# Substitutions in a minibinder against an Endozoicomonas CheW-like protein

The binder covered a largely hydrophobic surface on a CheW-like domain-containing protein from Endozoicomonas, formed by strands, neighbouring loops and a helical segment, with a few polar and charged side chains among them. All structures and binding effects here were predicted by computation, and none was measured.

Target sequence: MSTAHTSPFEALVELDARISQNAFEPPEKQTRVESWNGVGFTLNDQQFAVQIGEVTEILPVPSTTPLPGVHPWAKGVSNVRGRLLPIIDLGEFLGKTRDNRESANRIMIVEQGELSVGLIVDEVQGMVHFSTSQFSDAVPDQLFDEVKPFTVGQYHQDKDYLVFNTQLLVNDSRFLKAAKE

Starting binder sequence: FEEFKKVADKAIEKARNGELDLGDYFRLIERANKEIEEMDDEEDVEELKEMFEEVLEEIGRELQ

Computed backbone of the complex, before any changes:
């Protein structure tokens, strides 16, 4: 591990300067800066970010074909760019009552393995860029209990961005057992 | 088409038995998309999407 505290250093790389061109070693030029890139979005008046590699597209909310026997927050399936895409209202899943004036809603299409899911969120702010030094793995105590299982930390910048992990969501048992009652 | 039908038949059976969940829908959708990706012909893609909707209707009938 390098002691270069002035530049962020990703702990996933080996200490012996290996894959060096990726981990930390610029010719100083900005050829490499330890950074975390994501998409900022809001949900229930909270600011989140999700890693850019988890999001493939951001689109207006499409029309859906209902899926029989699922909770209302599982809105259905949509035909998006030639593929079938399940559409999930993430705010409703997490307990929010929708405001009838949420015309700014978008879906974020996320991919985990072979699964693609469109997540309806309140607003998308677009790309966000953080230095890894801005990260804290602490989660605020006053965060909604319903969203805490999917929040893995936060980045401190112009405001606090809660890091949302979509893999935890799509593997959550409550999420998967949406059918029914 | 044959693999999609196998997954669809399983989902319908689960609906009949009261065991259907969202994961079953995800598997059905993933299977459909995998076959769509392998298709050259838009008519085949349209046919699969029509079959998908027919499967949803059948599931709805089993859940009544």
């Amino acid at each position: 591990m390098s002691t270069a505290h002035t530049s962020p250093f990703e702990a996933l790389v080996e200490l012996d300067a290996r894959i060096s061109q990726n981990a930390f070693e610029p010719p100083e030029k900005q050829t490499r800066v330890e950074s975390w890139n994501g998409v900022g979005f809001t949900l229930n008046d909270q600011q989140f970010a999700v890693q850019i590699g988890e999001v493939t597209e951001i689109l207006p909310v499409p029309s859906t074909t209902p899926l029989p026997g699922v909770h209302p927050w599982a809105k259905g399936v949509s035909n998006v760019r030639g593929r079938l895409l399940p559409i999930i209202d993430l705010g409703e899943f997490l307990g929010k009552t929708r405001d009838n004036r949420e015309s700014a809603n978008r879906i974020m299409i996320v991919e985990q393995g072979e699964l693609s899911v469109g997540l309806i969120v309140d607003e998308v702010q677009g790309m966000v860029h953080f230095s890894t030094s801005q990260f804290s793995d602490a989660v605020p105590d006053q965060l909604f209990d319903e969203v805490k299982p999917f929040t893995v930390g936060q980045y401190h910048q112009d405001k606090d961005y809660l890091v949302f992990n979509t893999q935890l969501l799509v593997n959550d048992s409550r999420f998967l057992k949406a059918a029914k009652e | 088409f044959e693999e999609f039908k196998k997954v669809a038949d399983k989902a319908i059976e689960k609906a009949r038995n009261g065991e259907l969940d969202l994961g079953d829908y995800f598997r059905l959708i993933e299977r459909a998309n995998k076959e769509i990706e392998e298709m050259d012909d838009e008519e085949d893609v349209e046919e699969l999407k029509e079959m998908f909707e027919e499967v949803l209707e059948e599931i709805g009938r089993e859940l009544q």

The 64-residue binder met this surface with two helices. Helix 2 contributed Leu22, Tyr25, Phe26, Ile29, Glu30 and Asn33, while helix 3 contributed Lys49, Phe52, Leu56, Ile59 and Leu63. Each mutant was made from the best design so far, called the baseline, and compared with it. All substitutions were in the binder, and target residues are identified as such.

## 1. Asn33 to Asp and Ile59 to Phe

This mutant was predicted to perform far worse against the target than the baseline. Asn33 had rested against target Arg83 and Leu84, hydrogen bonding to the latter's backbone, while Ile59 touched target Pro68. The mutant could not be placed reliably. Aspartate lacks asparagine's amide donor, which may have mattered, but the bulkier phenylalanine could also have been responsible.

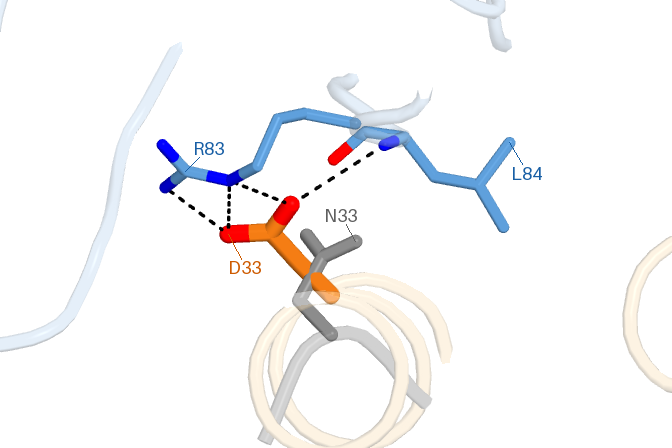
Asn33 to Asp, with the old side chain in gray, the new one in orange, and target Arg83 and Leu84 in blue. Each close-up shows one of several predicted models, with close polar atoms joined by dashes; the discussion ignores those that don't recur across predictions.

## 2. Gly23 to Ala and Lys49 to Phe

These substitutions left predicted binding about unchanged and were not kept. Phe49 exchanged lysine's hydrogen bonds to target Asn79 and the Gly82 backbone for packing against both residues and target Leu84, apparently an even trade. Ala23, like glycine, only grazed target Leu176. Elsewhere, Lys34 gained a salt bridge to target Glu114.

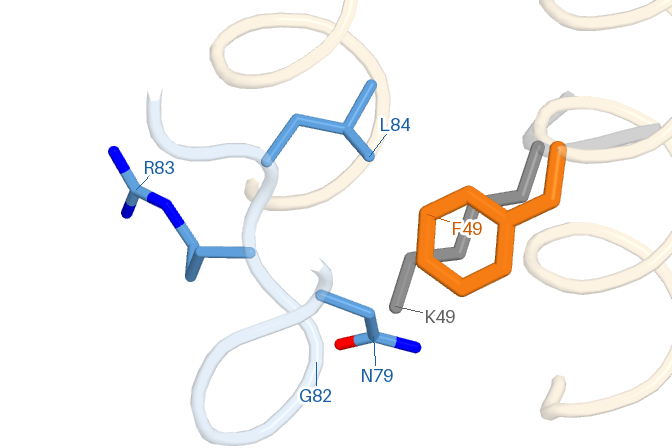
Lys49 to Phe beside target Asn79, Gly82, Arg83 and Leu84.

## 3. Asp21 to Thr and Glu37 to Asp

With these substitutions, predicted affinity went up, and both entered the baseline. In the loop before helix 2, Thr21 settled against target Lys177, which aspartate had only brushed. Asp37 formed a salt bridge with target Arg83, whereas the longer glutamate had held no steady contact. Leu22 also reached target Ala74, and Gly23 gained a backbone hydrogen bond with target Leu176. Either substitution could have supplied the benefit.

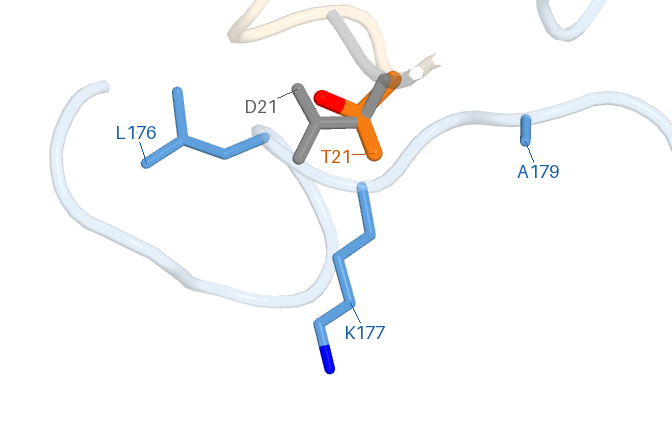
Asp21 to Thr beside target Leu176, Lys177 and Ala179.

## 4. Tyr25 to Ile and Glu30 to Met

In the model, this pair rendered the binder far less potent at binding than the baseline. Tyr25 had covered target Leu67, Pro68 and Val70 and hydrogen bonded to the Pro68 backbone. Isoleucine, shorter and without a hydroxyl, reached only Leu67. Met30 stayed against target Glu114 and Leu115 while removing a close pairing of negative charges, so the lost tyrosine seemed the likelier cause.

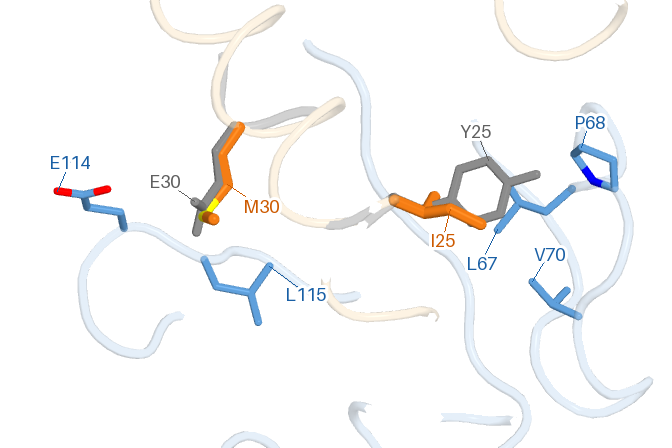
Tyr25 to Ile and Glu30 to Met with target Leu67, Pro68, Val70, Glu114 and Leu115.

## 5. Ile29 to Leu and Asp37 to Glu

The prediction marked this pair as affinity-reducing. Leu29 retained isoleucine's contacts with target Val77, Leu84 and Pro86, but restoring Glu37 removed the salt bridge to target Arg83. Lys49 also lost its hydrogen bonds, although Ile36 gained contact with target Leu84. The result fitted a preference for the shorter acid at 37 without excluding a cost from leucine's different branching.

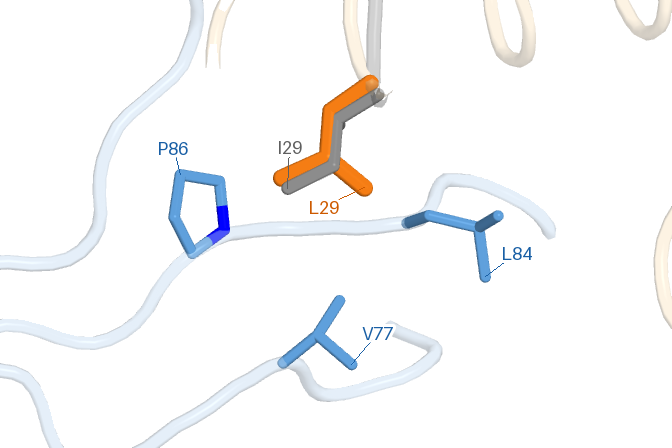
Ile29 to Leu beside target Val77, Leu84 and Pro86.

## 6. Thr21 to Asn and Ile29 to Trp

Binding was expected to be severely compromised by these substitutions. Thr21 had leaned on target Lys177, and Ile29 had fitted against target Val77, Leu84 and Pro86. No dependable bound arrangement emerged. Tryptophan was plausibly too large for that hydrophobic patch, though its effect was not separated from that of Asn21.

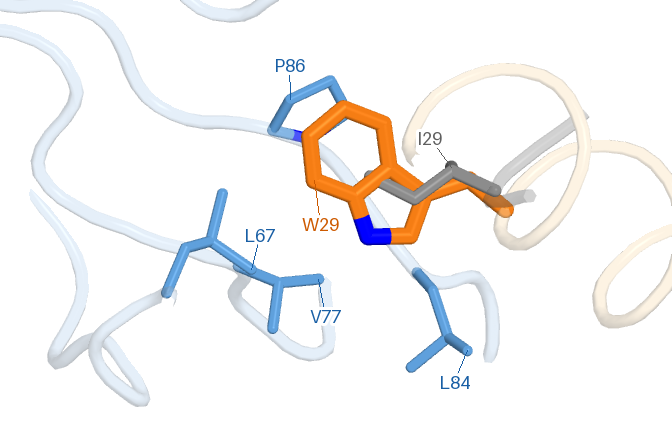
Ile29 to Trp beside target Leu67, Val77, Leu84 and Pro86.

## 7. Tyr25 to Asp and Gly60 to Met

Against the target, this mutant performed far worse than the baseline in the calculation. Asp25 kept only target Leu67 among tyrosine's partners and placed a charge beside a nonpolar loop, probably an unfavorable setting. In helix 3, Met60 lay against target Pro68, which glycine had scarcely reached, but this evidently did not compensate.

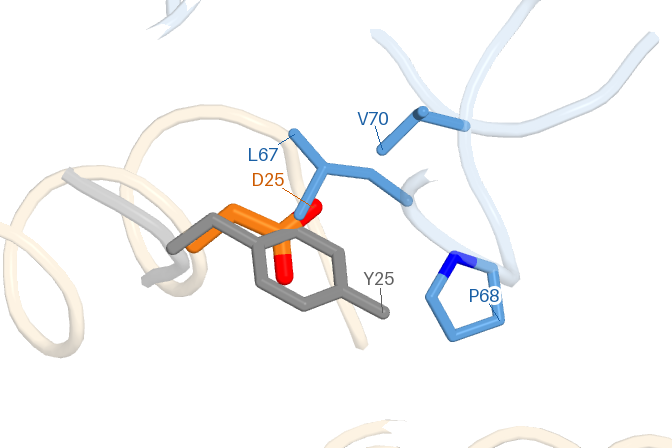
Tyr25 to Asp beside target Leu67, Pro68 and Val70.

## 8. Gly23 to Lys and Lys49 to Met

This pair left modelled binding essentially unchanged, and the baseline stood. Lys23 preserved the backbone hydrogen bond to target Leu176 and added packing there. Met49 gave up lysine's hydrogen bonds and lay against target Gly82 and Leu84. As with phenylalanine, nonpolar contact at 49 seemed an adequate replacement.

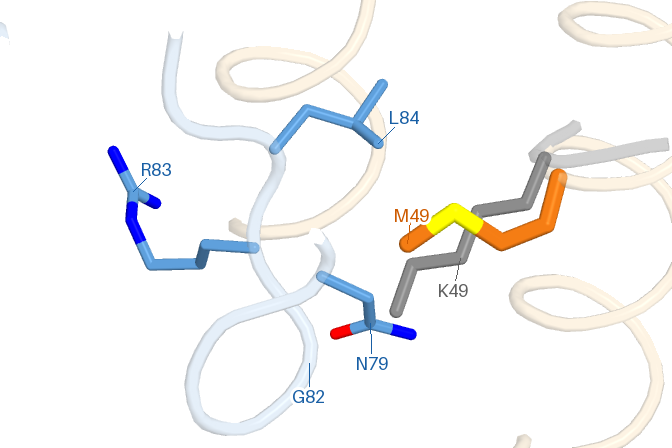
Lys49 to Met beside target Asn79, Gly82, Arg83 and Leu84.

## 9. Leu56 to Ile and Leu63 to Ala

Under these helix 3 substitutions, computed affinity went down. Ile56 still met target Leu67 and Pro68, but the small Ala63 lost leucine's contact with Pro68. Reduced coverage of that proline was one possible cause, and isoleucine's weaker preference for helices was another.

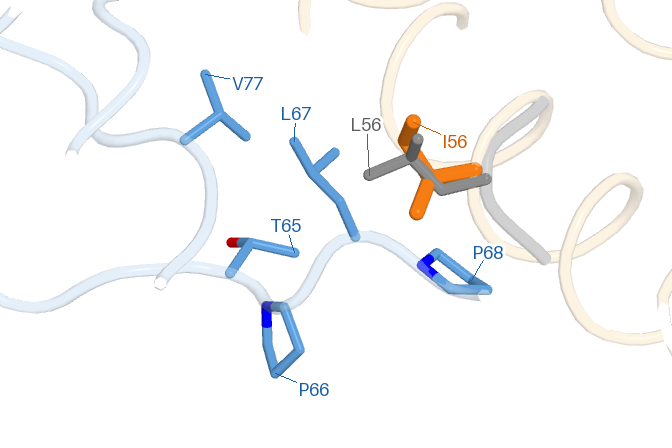
Leu56 to Ile beside target Thr65, Pro66, Leu67, Pro68 and Val77.

## 10. Leu22 to Val and Ile36 to Thr

These substitutions were predicted to make the binder less potent at binding. Val22 kept target Trp73 and Ala178 but exchanged Ala74 for Val70, and its backbone hydrogen bond moved from target Leu176 to Ala178. Position 36 in helix 2 only skimmed target Gly82 before and after. The distant Lys49 lost its hydrogen bonds, suggesting that the binder had shifted.

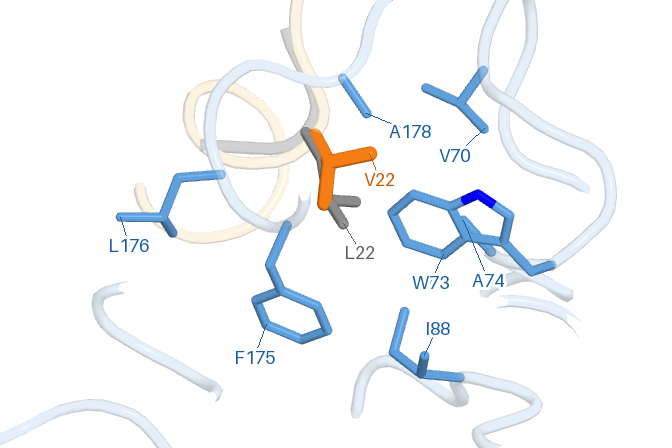
Leu22 to Val among target Val70, Trp73, Ala74, Leu176 and Ala178.

## 11. Leu20 to Tyr and Phe26 to His

The calculation classed this pair as strongly affinity-reducing. Phe26 had nestled among target Pro86, Leu115, Val117, Phe175 and Leu176, whereas histidine retained only the first two. Its smaller, more polar ring probably suited this hydrophobic cluster poorly. Loop residue 20 went from marginal contact to nothing persistent, and Ile59 lost target Pro68.

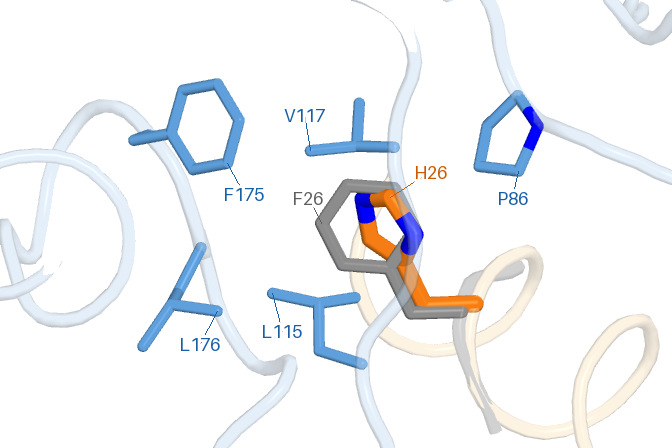
Phe26 to His among target Pro86, Leu115, Val117, Phe175 and Leu176.

## 12. Asn33 to Glu and Ile59 to Phe

Modelling indicated that these substitutions would greatly compromise binding. No reliable complex replaced the one in which Asn33 bonded to the target Leu84 backbone and Ile59 met target Pro68. Glutamate, like aspartate, lacks an amide donor. However, mutant 1 also carried Phe59, so the two positions remained confounded.

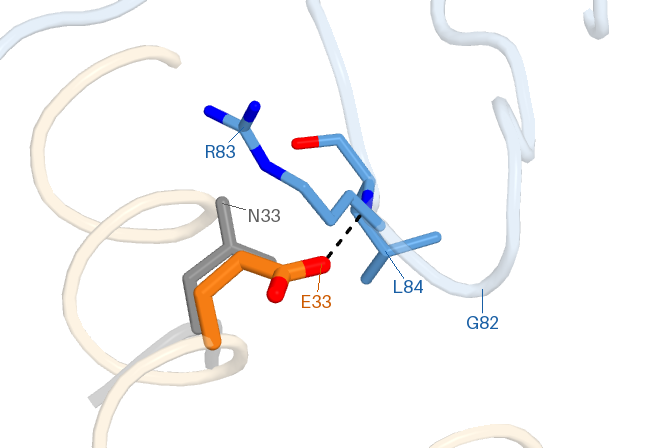
Asn33 to Glu beside target Gly82, Arg83 and Leu84.

## 13. Tyr25 to His and Val45 to Trp

This mutant's predicted performance was worse than the baseline's. His25 preserved contact with target Leu67 and Pro68, including the backbone hydrogen bond, but no longer reached target Val70. In helix 3, Trp45 made a new contact with target Asn79, while Lys49 lost its hydrogen bond to that residue. Either the smaller ring at 25 or this exchange could have been costly.

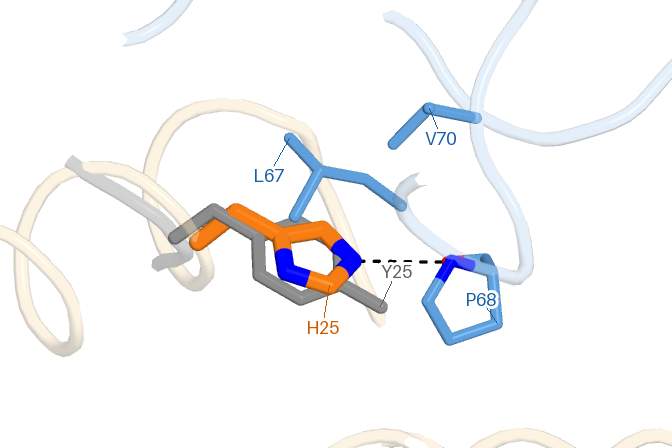
Tyr25 to His beside target Leu67, Pro68 and Val70.

## 14. Leu22 to Ala and Glu30 to Ser

Together these substitutions weakened predicted binding. Leu22 had engaged target Trp73, Ala74 and Ala178 and bonded to the Leu176 backbone, whereas alanine made only glancing contacts, probably leaving hydrophobic space unfilled. Ser30 replaced packing against target Glu114 and Leu115 with a hydrogen bond to the Glu114 backbone. Any relief of charge repulsion was insufficient.

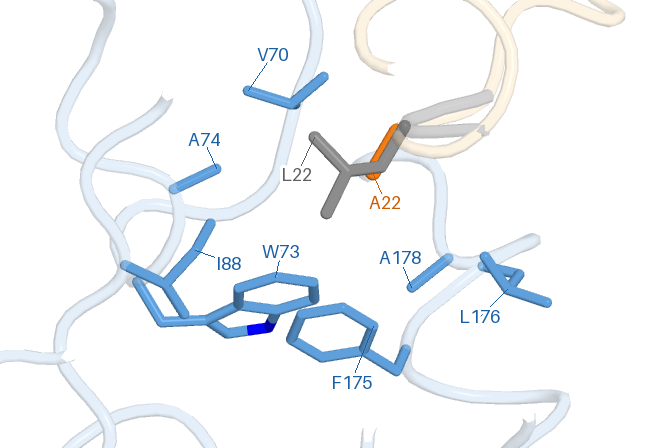
Leu22 to Ala among target Trp73, Ala74, Phe175, Leu176 and Ala178.

## 15. Tyr25 to Gln and Asn33 to Trp

With this pair, modelled affinity fell sharply. Both original side chains had hydrogen bonded to the target backbone, Tyr25 at Pro68 and Asn33 at Leu84. The mutant's placement was too uncertain to assign new contacts. Losing the ring at 25 and adding bulk at 33 were both plausible causes.

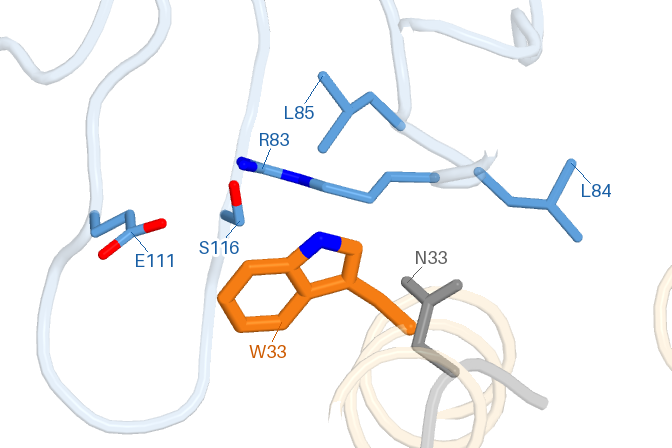
Asn33 to Trp beside target Arg83, Leu84, Leu85, Glu111 and Ser116.

## 16. Leu20 to Glu and Leu22 to Ile

These substitutions were expected to leave the binder far less potent at binding. Ile22 kept the backbone hydrogen bond to target Leu176 and rested against it, but lost target Trp73, Ala74 and Ala178. Glu20, like leucine, hardly met the target. Branching nearer the backbone at 22 may have hindered packing, or the new charge may have disturbed the binder's loop.

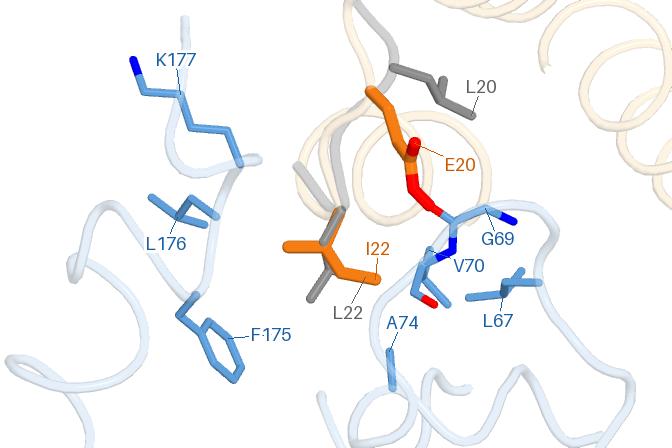
Leu22 to Ile and Leu20 to Glu with target Leu67, Val70, Ala74, Phe175, Leu176 and Lys177.

## 17. Leu22 to Ile and Tyr25 to His

This combination was computed to be affinity-reducing. Here Ile22 retained target Trp73 and Ala74, while its backbone hydrogen bond moved to target Ala178. His25 again missed target Val70. The milder loss than in mutant 16 suggested that Glu20 had contributed there, although isoleucine was never tested alone.

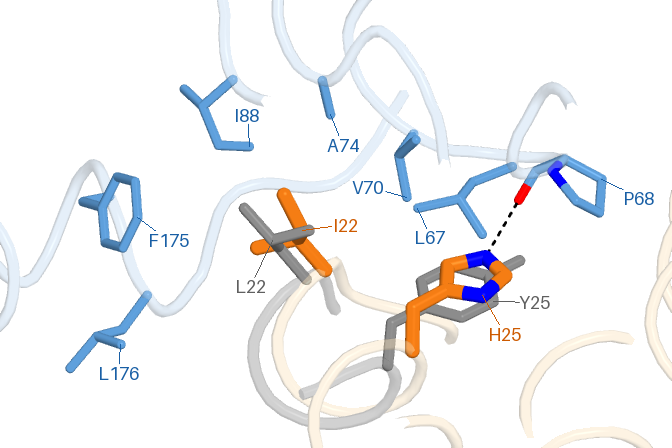
Leu22 to Ile and Tyr25 to His with target Leu67, Pro68, Val70, Ala74 and Leu176.

## 18. Glu3 to Pro and Glu53 to Tyr

Binding was predicted to improve with these substitutions, and both were kept. In helix 3, Tyr53 lay against target Thr65, where glutamate had made no lasting contact. Position 3 in helix 1 had no steady target contact in either form. The ring's added packing was the simplest explanation, but an indirect effect of proline remained possible.

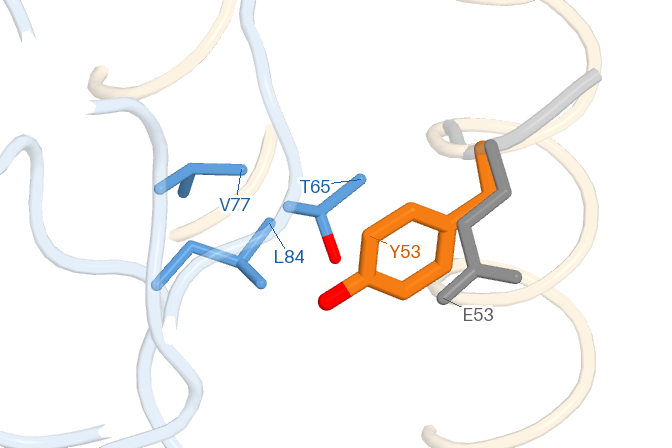
Glu53 to Tyr beside target Thr65, Val77 and Leu84.

## The final design and what the predictions favored

Mutant 18 was the best design overall, carrying Glu3 to Pro, Asp21 to Thr, Glu37 to Asp and Glu53 to Tyr. It was predicted to bind far better than the starting design, with a confidently modelled interface.

Final binder sequence: FEPFKKVADKAIEKARNGELTLGDYFRLIERANKEIDEMDDEEDVEELKEMFYEVLEEIGRELQ

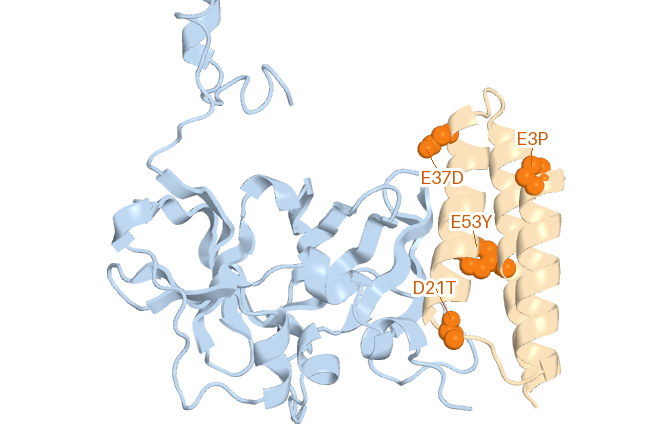
The final complex, with the target in pale blue, the binder in pale orange and the side chains that differ from the start as orange spheres.

The predictions favored preserving the hydrophobic centre of the interface and adding contacts around it, although paired substitutions made each positional preference an inference. On helix 2, that meant leucine at 22 against target Trp73, tyrosine at 25 for packing and hydrogen bonding at target Pro68, phenylalanine at 26 in the cluster around target Val117, isoleucine at 29 over target Val77, and a compact neutral amide at 33 for the target Leu84 backbone. On helix 3, aliphatic residues at 56, 59 and 63 covered target Pro68, while Phe52, never varied, covered target Val77 and Leu84.

Around this centre, the predictions favored threonine at 21 near target Lys177, a short acid at 37 for target Arg83, and tyrosine at 53 against target Thr65. Positions 23 and 49 tolerated the replacements tried. The changes to avoid were those that accompanied predicted losses: smaller or differently branched side chains at the hydrophobic positions, a more polar ring at 26, any tested replacement of Tyr25, acids at 20 or 33, and large aromatics at 29, 33 or 59.